Engineer: A histidine sits beside a phenylalanine on the helical face of our target, the crAss001_48 related protein from Enterobacteriaceae. The binder is an antibody Fv, numbered sequentially along each chain.

Target sequence: MQSDLPPHQLRVLEELTQLSEKLEKLNDFINGGNCIFNGLNPEEQKRLRDQAHFMGEYQTVLAQRVAAF

Starting binder: VH: EVQLVESGGGLVQPGGSLRLSCAASGFVFLGYQMHWVRQAPGKGLEWVSAIYNLGRSKYYADSVKGRFTISRDNSKNTLYLQMNSLRAEDTAVYYCARVGKDDNPRSDGFFVWGQGTLVTVSS VL: DIQMTQSPSSLSASVGDRVTITCQASQDISDFLNWYQQKPGKAPKLLIYDATTLQTGVPSRFSGSGSGTDFTFTISSLQPEDIATYYCQQSYVFPWTFGQGTKVEIK

Analyst: Every structure and binding effect here is computed, not measured.

Engineer: Does changing heavy-chain Arg56 to Ile hurt binding?

Analyst: No, it is predicted to help greatly. The starting design has no reliable docked position, whereas this variant settles with Ile56, in CDR-H2, against target Ser20 and Glu21. A compact, branched side chain may fit this helix better than a long, flexible cation. This becomes the baseline.

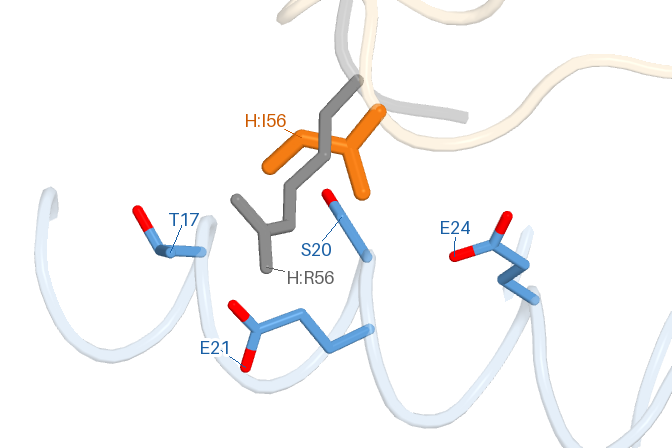
Heavy-chain Arg56 to Ile near target Ser20 and Glu21, with the old side chain gray, the new one orange and target residues blue. Each close-up shows one of several predicted models, with close polar atoms joined by dashes; the discussion ignores those that don't recur across predictions.

Engineer: Is heavy-chain Asn53 to Lys an improvement over the baseline?

Analyst: No, it is a large predicted step backward. Asn53 in CDR-H2 rests against target Ala63, and with lysine the model cannot place the binder with confidence. The spot probably lacks room for a long, charged side chain. Asn53 stays.

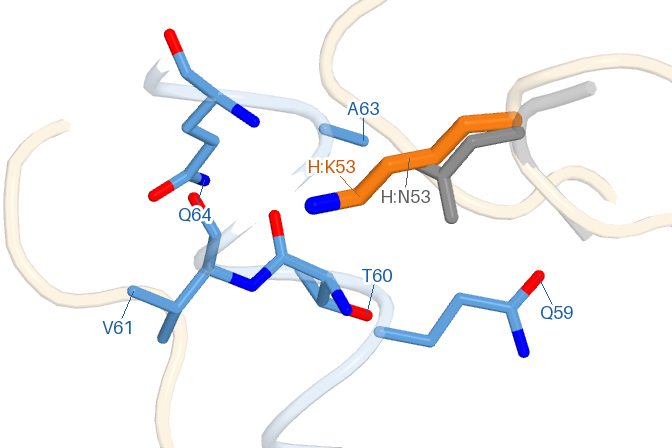
Heavy-chain Asn53 to Lys, overlaid on the earlier pose, near target Gln59, Thr60, Ala63 and Gln64.

Engineer: Does the heavy-chain Leu54 to Ser variant hold on more tightly?

Analyst: Seemingly not; its predicted grip loosens sharply. Leu54 lies against target Leu16 and Thr17, while serine leaves the docking uncertain. It is likely too small and polar to cover that patch, so we keep leucine.

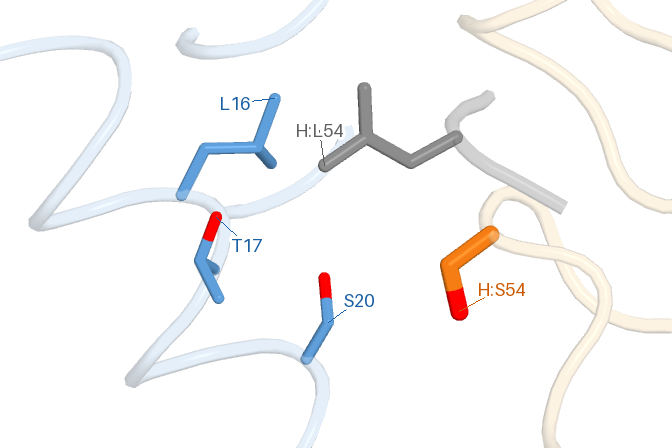
Heavy-chain Leu54 to Ser beside target Leu16, Thr17 and Ser20.

Engineer: What does heavy-chain Arg106 to Asn do to target engagement?

Analyst: Probably nothing, by the prediction. Arg106 in CDR-H3 forms a salt bridge with target Glu57; asparagine touches that residue without pairing charges. Meanwhile heavy-chain Ile56 reaches target Thr17, and light-chain Tyr92 hydrogen-bonds to the backbone of target Asp50, perhaps compensating. The baseline keeps arginine.

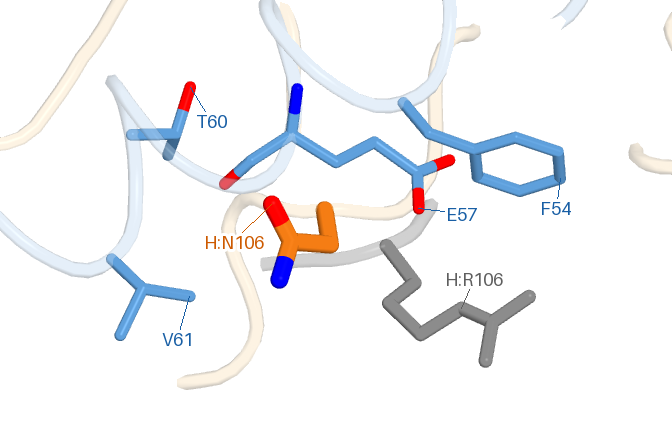
Heavy-chain Arg106 to Asn near target Phe54, Glu57 and Thr60.

Engineer: Does heavy-chain Gln33 to Asn hurt binding?

Analyst: Yes, predicted binding suffers badly. Gln33 in CDR-H1 only grazes target Gly56 and Thr60. Asparagine hydrogen-bonds to Thr60, but the binder shifts: heavy-chain Leu30 leaves target Val66, and heavy-chain Tyr52 leaves target Leu23 and Gly56. The new bond apparently cannot repay that lost packing, so Gln33 stays.

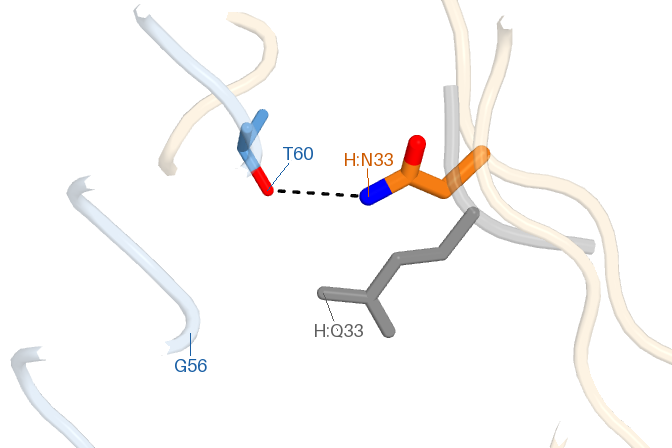
Heavy-chain Gln33 to Asn beside target Gly56 and Thr60.

Engineer: Is light-chain Val93 to Gln an improvement?

Analyst: No, it is a major setback in the model. Val93 in CDR-L3 leans on target Arg49, and glutamine yields no dependable pose. Arginine has a nonpolar stem, which may suit valine better than a longer, polar neighbor. Valine remains.

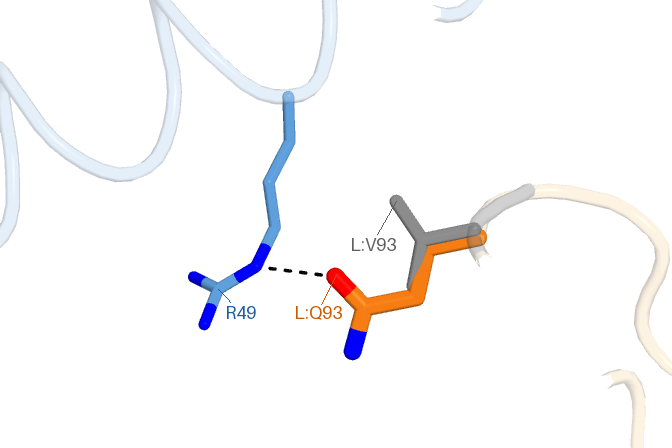
Light-chain Val93 to Gln beside target Arg49.

Engineer: Does heavy-chain Tyr59 to Arg tighten the hold?

Analyst: Seemingly not; the modelled grip is far looser. Tyr59 in CDR-H2 both packs against target Asn27 and hydrogen-bonds to it. With arginine, no convincing complex emerges. It can donate hydrogen bonds, but presumably cannot replace the rigid ring. We keep tyrosine.

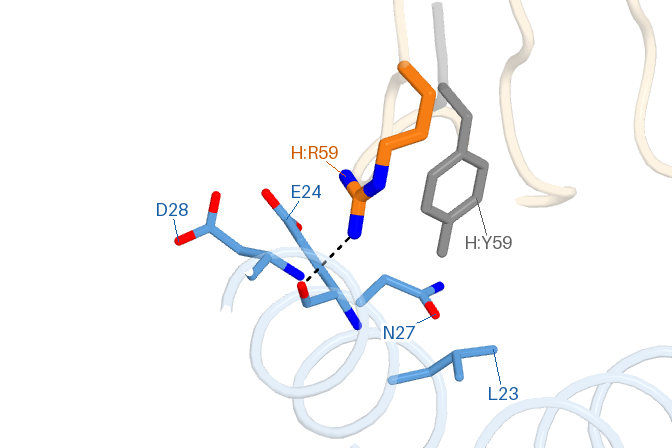
Heavy-chain Tyr59 to Arg near target Leu23, Glu24, Asn27 and Asp28.

Engineer: Predict the consequence of light-chain Ser30 to Asn.

Analyst: Engagement is expected to strengthen. Ser30 in CDR-L1 makes no lasting contact, whereas asparagine hydrogen-bonds to target Lys46 and Asp50. Its amide reaches farther and both accepts and donates, which plausibly suits these opposite charges. Light-chain Tyr92 also gains a bond to the Asp50 backbone. This is the new baseline.

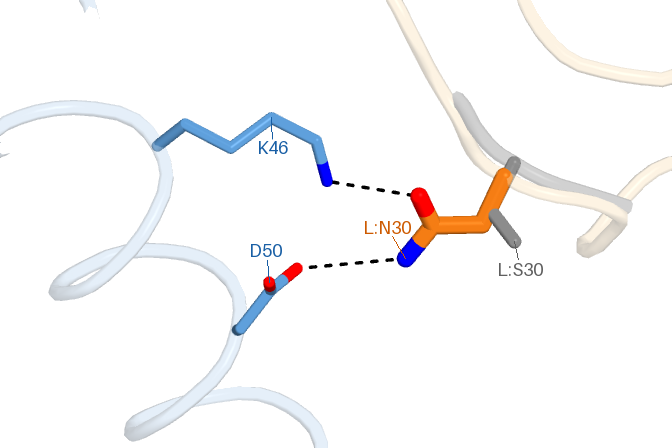
Light-chain Ser30 to Asn beside target Lys46 and Asp50.

Engineer: Does heavy-chain Val28 to Thr hurt binding?

Analyst: No, predicted binding is essentially unchanged. Both similarly shaped residues just brush target Ala67 from CDR-H1, so the added hydroxyl probably has little to gain or disturb. Valine stays.

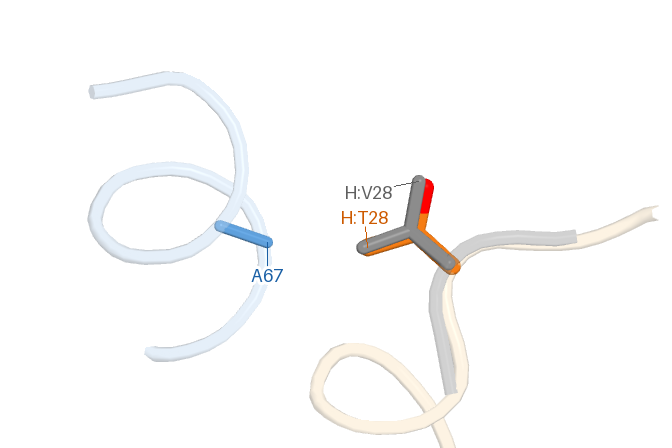
Heavy-chain Val28 to Thr beside target Ala67.

Engineer: Is heavy-chain Ser57 to Asn an improvement?

Analyst: Yes, a predicted improvement. Asparagine keeps serine's hydrogen bond from CDR-H2 to the backbone of target Ser20, adds bonds to target Glu24 and Gln59, and packs against target Leu23. Heavy-chain Tyr52 loses Leu23, and light-chain Phe94 loses its backbone bond to target Asn31, but linking both helices seems to outweigh that. Asn57 joins the baseline.

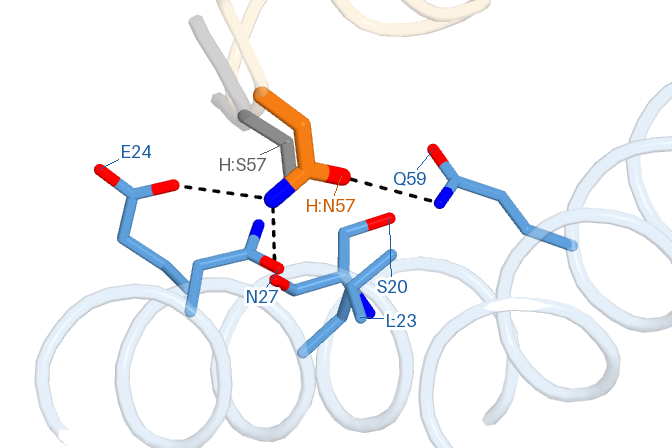
Heavy-chain Ser57 to Asn among target Ser20, Leu23, Glu24 and Gln59.

Engineer: Does the heavy-chain Asp108 to Met variant hold on more tightly?

Analyst: Seemingly not; its computed grip stays similar. Asp108 in CDR-H3 hydrogen-bonds to target His53 but sits near the like charge of target Glu57. Methionine gives up the bond, removes the repulsion and packs against Glu57. Heavy-chain Arg106 regains its Glu57 salt bridge, and heavy-chain Tyr52 returns to target Leu23. These effects may cancel, and the baseline stands.

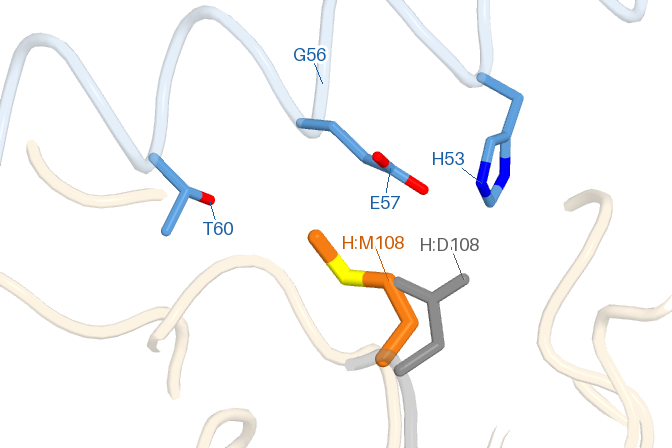
Heavy-chain Asp108 to Met near target His53 and Glu57.

Engineer: What follows from heavy-chain Tyr52 to Phe together with heavy-chain Asp108 to Asn?

Analyst: Probably stronger engagement, according to the model. Phe52 in CDR-H2 packs against target Gly56 and Gln59 as tyrosine does. Asn108 makes no stable contact, shedding both the bond to target His53 and the repulsion from target Glu57, and heavy-chain Arg106 recovers its salt bridge. Charge relief may contribute, but methionine offers that too without a net gain, so neither substitution can take the credit alone. Both enter the baseline.

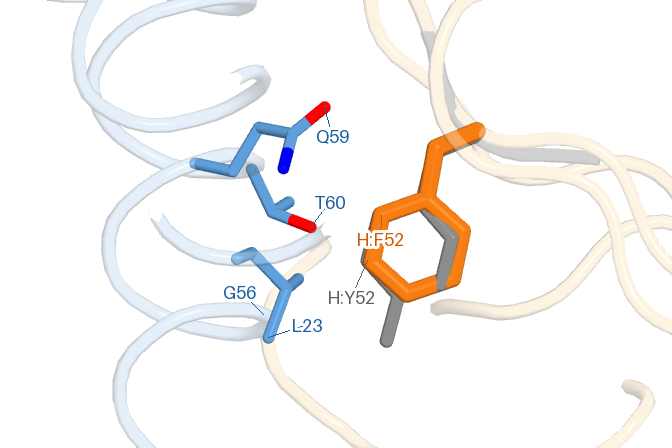
Heavy-chain Tyr52 to Phe near target Leu23, Gly56 and Gln59.

Engineer: Does heavy-chain Phe52 to Trp with light-chain Phe32 to Tyr hurt binding?

Analyst: Yes, the predicted harm is large. Trp52 still meets target Gly56 and Gln59. Tyr32 in CDR-L1 keeps packing against target His53 and adds a hydrogen bond to it, as does heavy-chain Asn108, but Tyr32 loses target Phe54. Light-chain Ser91 loses its backbone bond to His53, light-chain Tyr92 stops packing there, and heavy-chain Asn57 leaves target Leu23. Either larger side chain might disturb the fit, and neither is kept.

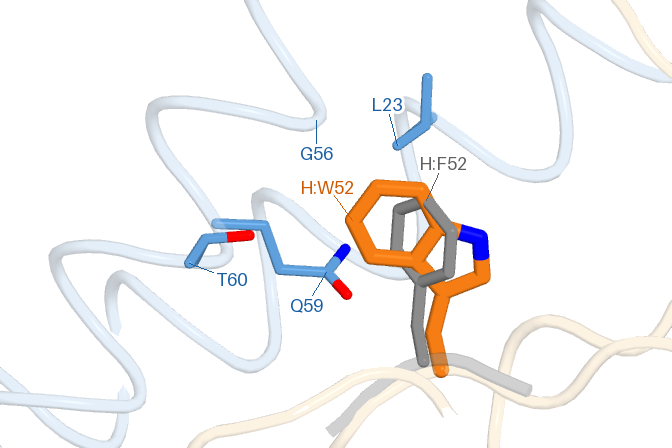
Heavy-chain Phe52 to Trp near target Leu23, Gly56 and Gln59.

Engineer: Is heavy-chain Leu30 to Phe with heavy-chain Gly31 to Leu an improvement?

Analyst: No, it is a predicted step backward. In CDR-H1, Phe30 keeps target Val66 but trades Ala67 for Ala63. Leu31 packs against target Ala63, Gln64 and Ala67, but glycine's backbone hydrogen bond to Gln64 disappears. Added bulk may keep the loop from lying close, though the two effects cannot be separated. The baseline stands.

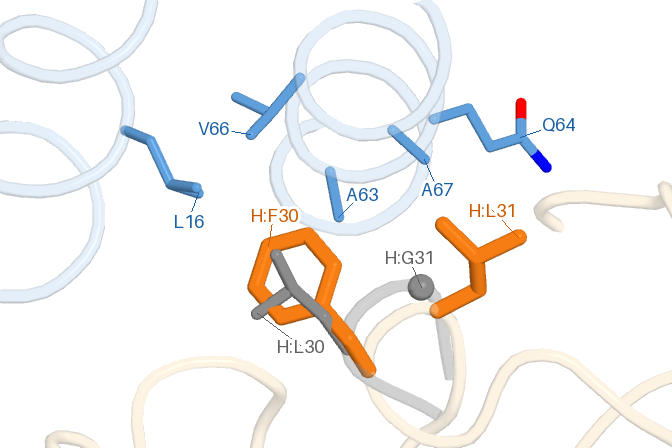
Heavy-chain Leu30 to Phe and Gly31 to Leu near target Ala63, Gln64, Val66 and Ala67.

Engineer: Does heavy-chain Phe52 to Tyr with heavy-chain Asn57 to Ser hold on more tightly?

Analyst: Seemingly not; the predicted grip loosens. Ser57 keeps the bond to the target Ser20 backbone but loses target Leu23 and Gln59. Tyr52 picks up Leu23 while keeping target Gly56 and Gln59, which apparently falls short. Neither is adopted.

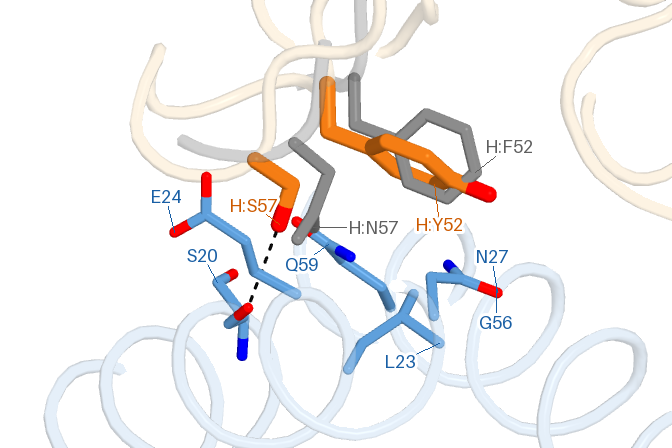
Heavy-chain Phe52 to Tyr and Asn57 to Ser near target Ser20, Leu23, Gly56 and Gln59.

Engineer: Predict the consequence of heavy-chain Asn57 to Ser alone.

Analyst: Much weaker engagement is expected. Serine again keeps only the target Ser20 backbone bond. Heavy-chain Ile56 gains target Thr17, heavy-chain Arg106 packs against target Glu57, and light-chain Phe94 bonds to target Asn31, without rescuing it. The steeper fall suggests that Tyr52 partly covers for serine at target Leu23, while Phe52 does not. Asn57 stays.

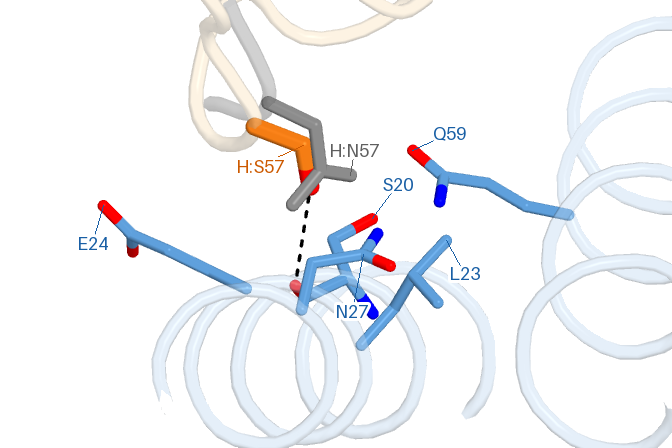
Heavy-chain Asn57 to Ser among target Ser20, Leu23, Glu24 and Gln59.

Engineer: Which design comes out best overall?

Analyst: The baseline with heavy-chain Phe52, Ile56, Asn57 and Asn108, plus light-chain Asn30. Its interface is modelled with confidence, and its predicted binding is far better than the starting design's.

Its sequence: VH: EVQLVESGGGLVQPGGSLRLSCAASGFVFLGYQMHWVRQAPGKGLEWVSAIFNLGINKYYADSVKGRFTISRDNSKNTLYLQMNSLRAEDTAVYYCARVGKDDNPRSNGFFVWGQGTLVTVSS VL: DIQMTQSPSSLSASVGDRVTITCQASQDINDFLNWYQQKPGKAPKLLIYDATTLQTGVPSRFSGSGSGTDFTFTISSLQPEDIATYYCQQSYVFPWTFGQGTKVEIK

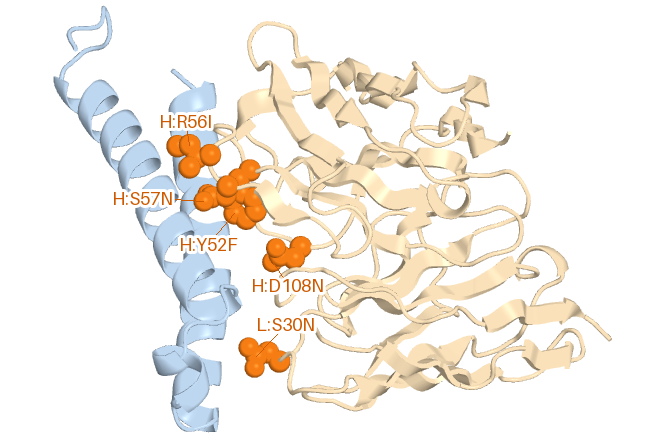
The whole final complex, with the target pale blue, the binder pale orange and side chains that differ from the start as orange spheres.

Engineer: What does this target want from a binder?

Analyst: The predictions favor close packing supported by well-placed amides. On the heavy chain, that means nonpolar Leu54 and Ile56 against target Leu16, Thr17 and Ser20, Asn57 linking target Ser20, Leu23 and Gln59, and Tyr59 on target Asn27. Phe52 covers target Gly56 and Gln59, small Asn53 fits against target Ala63, and Leu30 and Gly31 lie along target Gln64, Val66 and Ala67.

On the light chain, they favor Asn30 between target Lys46 and Asp50, nonpolar Val93 on target Arg49, and Phe32, Ser91 and Tyr92 around target His53. Heavy-chain positions 28, 106 and 108 each tolerate the single substitution tried.

They disfavor long cations at heavy-chain 53, 56 and 59, serine at heavy-chain 54 or 57, glutamine at light-chain 93, and shortening heavy-chain Gln33. The paired enlargements also fare poorly, and a new hydrogen bond is not expected to pay when the surrounding packing is lost.